# Reading a minibinder interface on UPF0125 protein EIG79_03785

The target is the Pasteurellaceae UPF0125 protein EIG79_03785: MTKLKIEVAYALPDRYFLKTLHMEQGTTVQTAILQSGILHQFNDIDLRENKIGIFSRPAKLTDVLENGDRIEIYRPLLADPKEIRRKRAAQQLQEQQAQKQAEKEAKKLAKQLAQQADTEPTQEDTTNA

The starting design is a 63-residue minibinder: GDEYTPEDLEYIRAQYLYEAAYTAAVLKKAEEQGGAEGPVVTEEDIREYYEIYKDDWKEYFLQ

Predicted starting complex, target first:
């Protein structure tokens, strides 16, 4: 029986893992990853979270390998785009609330200035000094 | 709402396409250099692979 020559890879900015395995025909992506020992060297890998590729194309853990396949494990996204939108919307609301508070303070000052003008000496009785 | 928009899905696809291109570039450089040290890849290296593989990721869903 001819065994499959399989590679398992994981690339980080400062280091990488690349290991060649010889596997039985019919084996899966998941089996090769487990037998590579990569999970012992990299504790940040979680097969439920990390996405997988074969030669830079999307793959699944259940995919059956072919001779010469290179399995690639990718880092998870740093941030969920839905969470990014929620954070930006909350920031915009906070800025709108700050603007409304500043307008309220400006109206309060304008009202105080108008009241100050009404309390100055009147022209009705010409009693100004 | 809480649903992924088409823009969200494009962002996710672009991020994983970039990771795939980065991985390809690193592994190619490591093969060419033949050394044990981690290779230095450039944005030009990554762009070459990004363009090659971007159609493979167009239909990528979150699973």
């Amino acid at each position: 029986m001819t065994k499959l020559k399989i590679e398992v890879a994981y690339a980080l900015p400062d280091r990488y893992f690349l290991k060649t395995l010889h596997m039985e025909q019919g084996t899966t992506v998941q089996t090769a990853i487990l037998q590579s020992g990569i999970l012992h060297q990299f504790n940040d890998i979680d097969l439920r979270e990390n996405k997988i590729g074969i030669f830079s194309r999307p793959a699944k853990l259940t995919d059956v390998l072919e001779n010469g396949d290179r399995i690639e494990i990718y880092r998870p996204l740093l941030a969920d785009p839905k969470e990014i939108r929620r954070k930006r919307a909350a920031q915009q609301l906070q800025e709108q609330q700050a603007q409304k508070q500043a307008e309220k303070e400006a109206k309060k000052l304008a009202k105080q200035l108008a009241q100050q003008a009404d309390t100055e000496p009147t022209q009705e009785d010409t009693t100004n000094a | 709402g809480d649903e992924y928009t088409p823009e969200d899905l494009e962002y996710i696809r672009a991020q994983y396409l970039y990771e795939a291109a980065y991985t390809a570039a690193v592994l190619k450089k490591a093969e060419e250099q033949g050394g044990a040290e981690g290779p230095v890849v450039t944005e030009e290296d990554i762009r070459e692979y990004y363009e090659i593989y971007k159609d493979d990721w167009k239909e990528y869903f979150l699973q």

The binder's first helix runs from a target helix bearing P81, K82 and R85, past target Y74 and L77, to strands carrying A11, Y16 and L18. Its second helix and tail lie against the target loop from S56 to P58. All structures and binding outcomes here are predictions, untested by experiment.

Each candidate adds mutations to the baseline, the best design so far.

## The target helix and strands

With Y4→E/T5→D, computed binding stays about level. In the binder's opening loop, Y4 gives up a hydrogen bond to target D80 and packing against P81 and K82, and neither new acid finds a lasting partner. Binder Y11 gains contact with target I84, which may compensate.

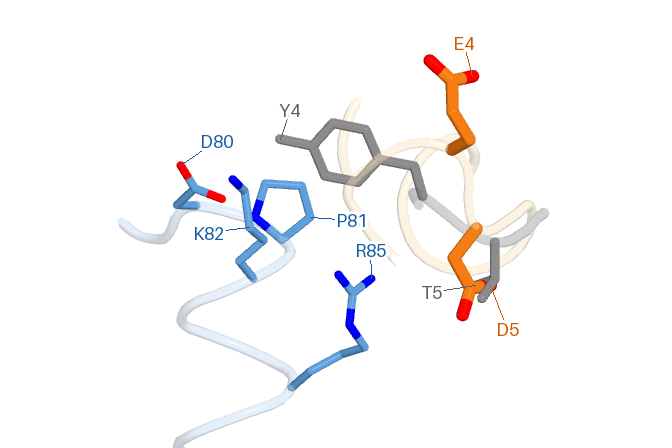
Y4→E/T5→D near target D80, P81, K82 and R85, with old side chains gray, new ones orange and target residues blue. Dashes in these pictures mark polar contacts in a single prediction; a bond that most other predictions lack is treated as absent in the text.

Y11→F/I12→V/Q63→R also ties in the prediction. In the first helix, F11 keeps target P81 and adds A79, while the smaller V12 trades P81 for L77. Binder Y4 loses P81 too, and position 63 remains free. Nonpolar contact seems merely to be redistributed.

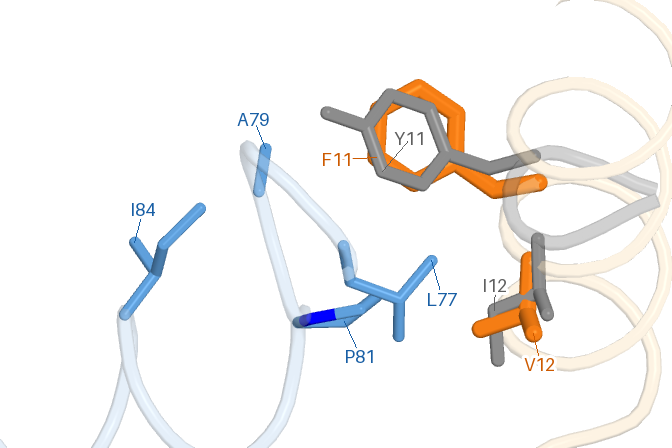
Y11→F/I12→V beside target L77, A79, P81 and I84.

The candidate Y4→Q/L27→Q/L62→D is less likely to bind, by the model. No reliable bound arrangement emerges, so its contacts cannot be read. Binder L27 normally rests on target A9, L18 and R70, where a polar glutamine may fit poorly, but the other mutations could share the blame.

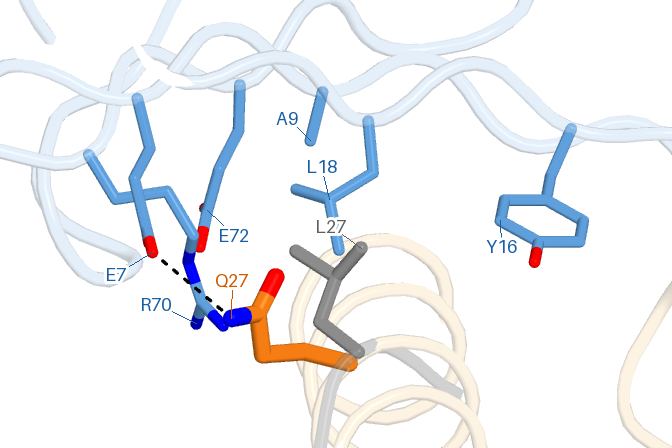
L27→Q among target A9, Y16, L18 and R70.

L27→I/G38→W/W57→R leaves predicted affinity much the same. Binder I27 keeps target A9 and L18 but loses R70. In a binder loop, W38 lies against target P13 and D14 and hydrogen-bonds to the P13 backbone. Arginine at binder 57 exchanges the tryptophan's contacts with target S56, P58 and Y74 for a hydrogen bond to the F55 backbone, and sits near the likewise positive target R57. Gains and losses may cancel.

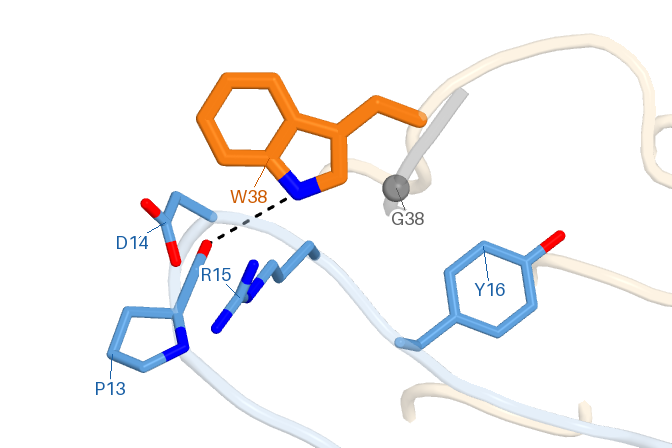
G38→W next to target P13, D14, R15 and Y16.

Y11→M makes no clear difference to computed binding. Like phenylalanine, methionine covers target A79 and P81, while binder T23 loses target A11. An aromatic ring appears unnecessary at position 11.

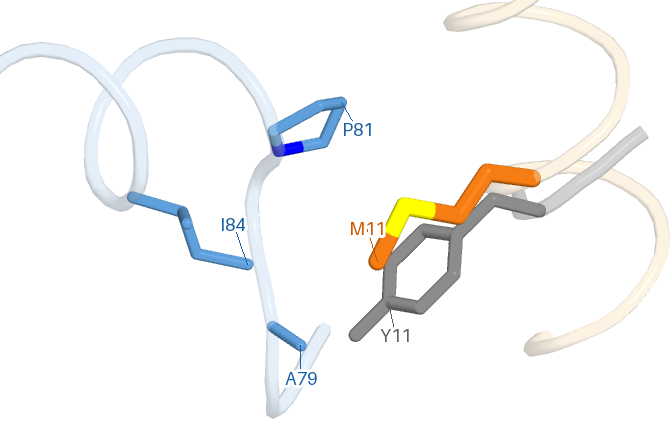
Y11→M with target A79, P81 and I84.

A20→W is expected to reduce affinity. The alanine, midway along the first helix, tucks against target S56 and Y74; with tryptophan, the binder cannot be placed with confidence. There is probably too little room for the large ring. The starting design remains the baseline.

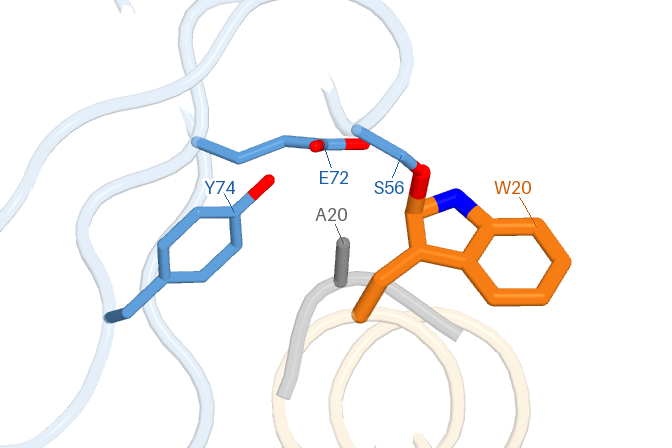
A20→W near target S56, E72 and Y74.

D8→E comes out ahead in the prediction and enters the baseline. Both acids, early in the first helix, touch target P81 and form a salt bridge with R85, so the contacts alone do not explain the gain. Glutamate's extra methylene may let the charges meet with less strain.

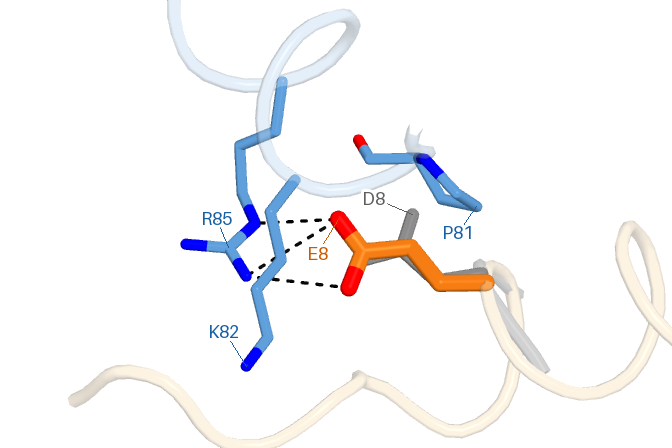
D8→E beside target P81, K82 and R85.

## The flanking loops and the first helix

With E8→L/L27→I/D56→G, computed binding goes down. Binder L8 lies on target P81 and I84 but cannot pair with R85, and glycine in the second helix removes the salt bridge to target R57. Binder D2, Y4 and Y11 also shed contacts with the target helix. Binder I27 trades target R70 for Y16 and L18, while binder E31 pairs with R70 but nears the negative target E7. The lost salt bridges are a plausible cause, though neither is tested alone.

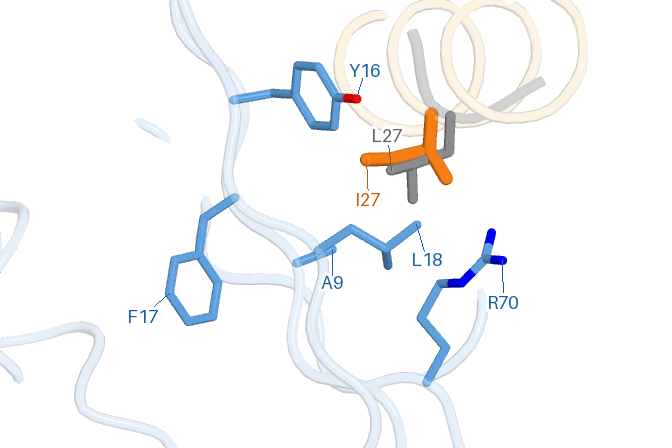
L27→I among target A9, Y16, L18 and R70.

L62→I leaves the prediction essentially unchanged. Neither isomer at this tail position makes lasting contact with the target, and the baseline keeps leucine.

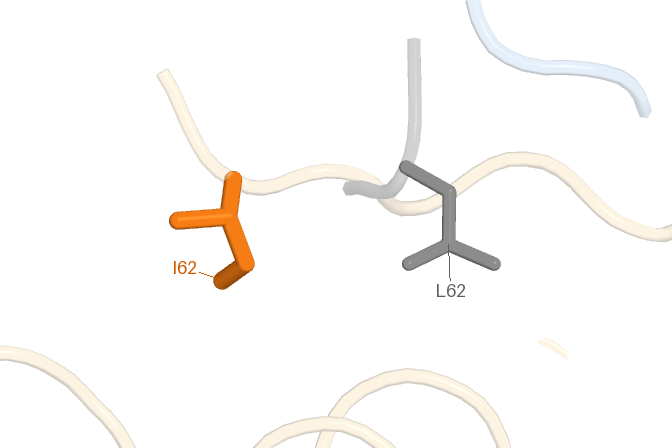
L62→I, with the old binder overlaid on the new pose and no target residue near enough to draw.

Y4→E/W57→Y comes out behind in the prediction. Binder position 4 lets go of target P81 and K82. Position 57 loses its hydrogen bond to the target S56 backbone and its packing against P58 and Y74. Neither replacement settles on the target, so both ends of the interface may contribute.

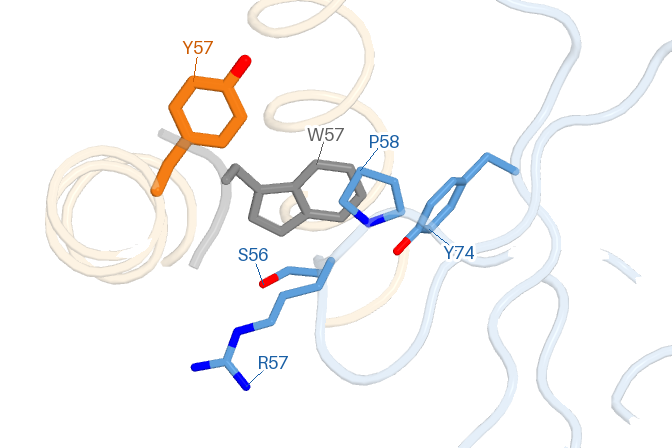
W57→Y near target S56, R57, P58 and Y74.

By the model, V26→L is about as likely to bind as the baseline. Either side chain reaches from the first helix to target A11 and Y16, so this hydrophobic patch seems to accept the extra carbon without rewarding it.

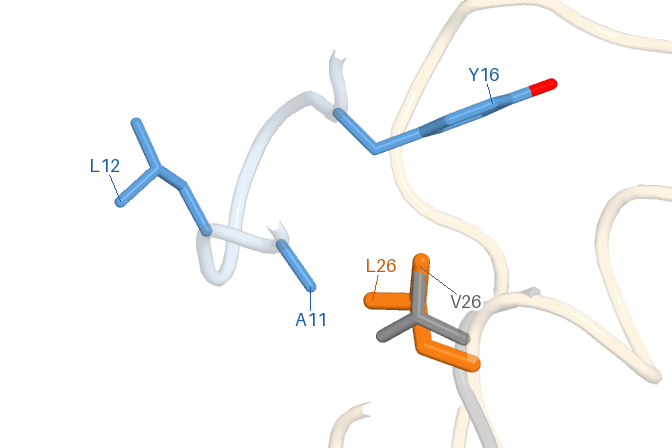
V26→L with target A11, L12 and Y16.

Y4→E on its own is expected to reduce affinity. The tyrosine lies against target P81 and K82, whereas glutamate only grazes them, suggesting that a ring serves better here than a charge opposite to the lysine's. The same mutation is neutral alongside T5→D in the starting design, so its cost apparently depends on neighbors such as binder positions 5 and 8.

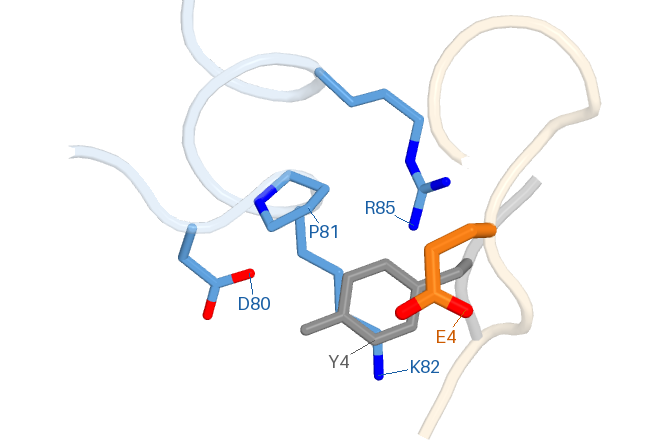
Y4→E beside target D80, P81, K82 and R85.

## The two ends of the interface

With E19→L/W57→T/L62→I, computed binding goes up, and all three mutations join the baseline. In the first helix, L19 gives up the salt bridge to target R75 but still lies against Y74 and R75, whose ring and aliphatic stem can suit a leucine. Binder T57 leaves target P58 and Y74, hydrogen-bonds to S56 and touches R57. Further along the tail, E59 now meets target P58, F61 meets target R57, and I62 just brushes target K51. The smaller threonine may let the tail settle closer, but no single mutation can take the credit.

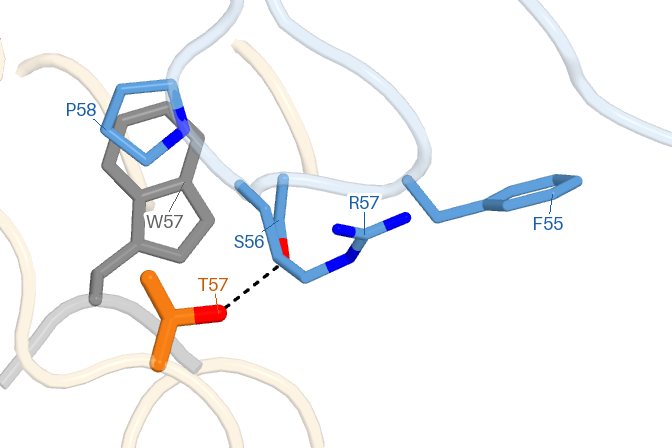
W57→T near target F55, S56, R57 and P58, with the old binder overlaid on the new pose.

G1→E/F61→A falls far behind in the prediction. Binder position 1 stays off the target either way. F61, however, nestles among target K51, R57, P58 and Y74, and alanine keeps none of these contacts. Binder T57 and E59 lose packing too, which points to the missing ring as the likelier cause.

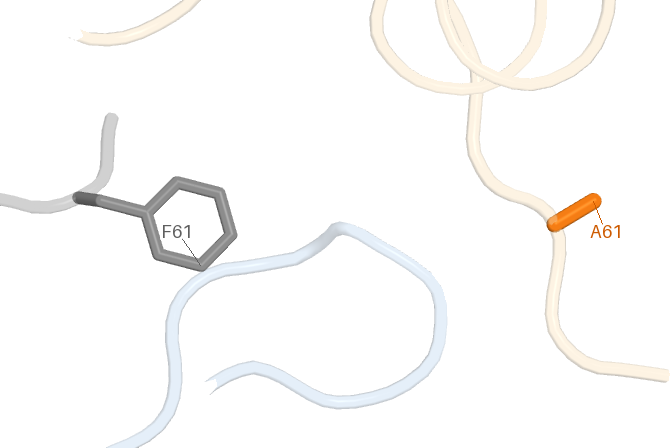
F61→A, with the old binder superimposed on the new pose and no target residue within drawing range.

The candidate D2→E/Y11→L is more likely to bind, by the model, and becomes the baseline. Binder E2 keeps the backbone hydrogen bond to target K82, but drops the packing on K82 and the salt bridges to R85 and R86 that D2 makes in the preceding baseline. L11 covers target P81 as tyrosine does, and binder F61 loses target K51 and R57. These changes, mostly losses, do not account for the gain.

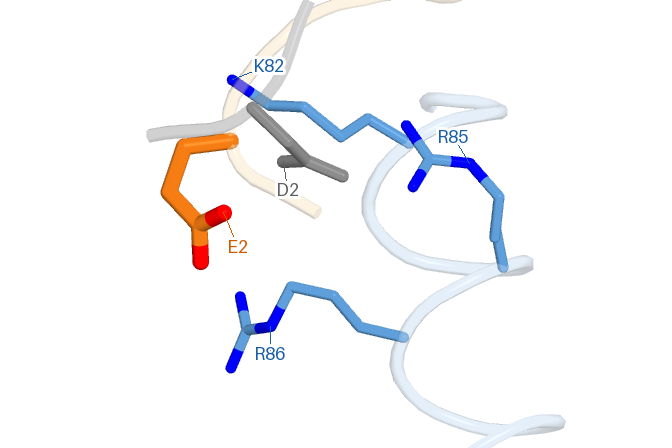
D2→E with target K82, R85 and R86.

F61→E sends computed binding sharply down. The binder's ring rests on target P58 and Y74, whereas glutamate finds no stable partner, and binder T57 and E59 lose their hold on the target loop. This lone mutation supports the inference that a hydrophobic group at 61 anchors the tail.

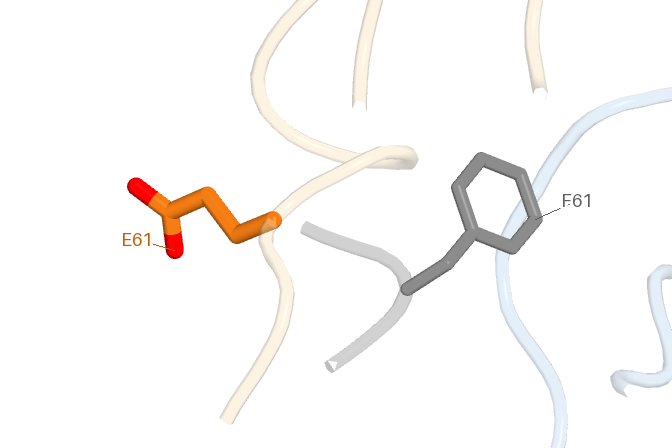
F61→E, with the old binder overlaid on the new pose and no target residue close enough to show.

## What the target wants

The best design carries D2→E/D8→E/Y11→L/E19→L/W57→T/L62→I. It comes out far ahead of the start in the prediction, with a confidently modelled interface.

Its sequence is: GEEYTPEELELIRAQYLYLAAYTAAVLKKAEEQGGAEGPVVTEEDIREYYEIYKDDTKEYFIQ

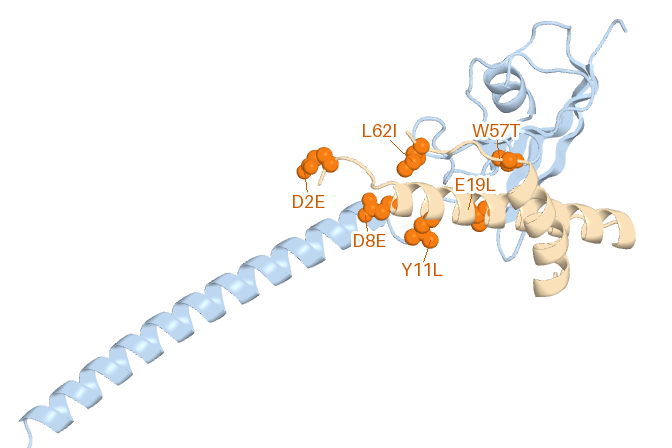
The whole final complex, with the target pale blue, the binder pale orange and side chains that differ from the start as orange spheres.

At the target helix, the predictions favor glutamate at binder position 8, paired with target R85, and tyrosine at 4 against D80 and K82. Binder position 11 accepts several hydrophobic side chains over target P81.

Along the binder's first helix, they favor a largely nonpolar face: small alanine at 20 and aliphatic residues at 26 and 27 against the target strands, with leucine acceptable at 19. Binder Y16 and Y22 also carry the interface, near target Y74 and L12 respectively, though neither is varied.

In the tail, the strongest predicted preference is for phenylalanine at 61 on target P58 and Y74, accompanied in the best design by threonine at 57 bonding to target S56. The predictions argue against a bulky ring at binder 20 and an acid at 4 or 61. Less certainly, since other mutations come along, they also disfavor alanine at 61, a polar residue at 27 and removing the acids at 8 and 56.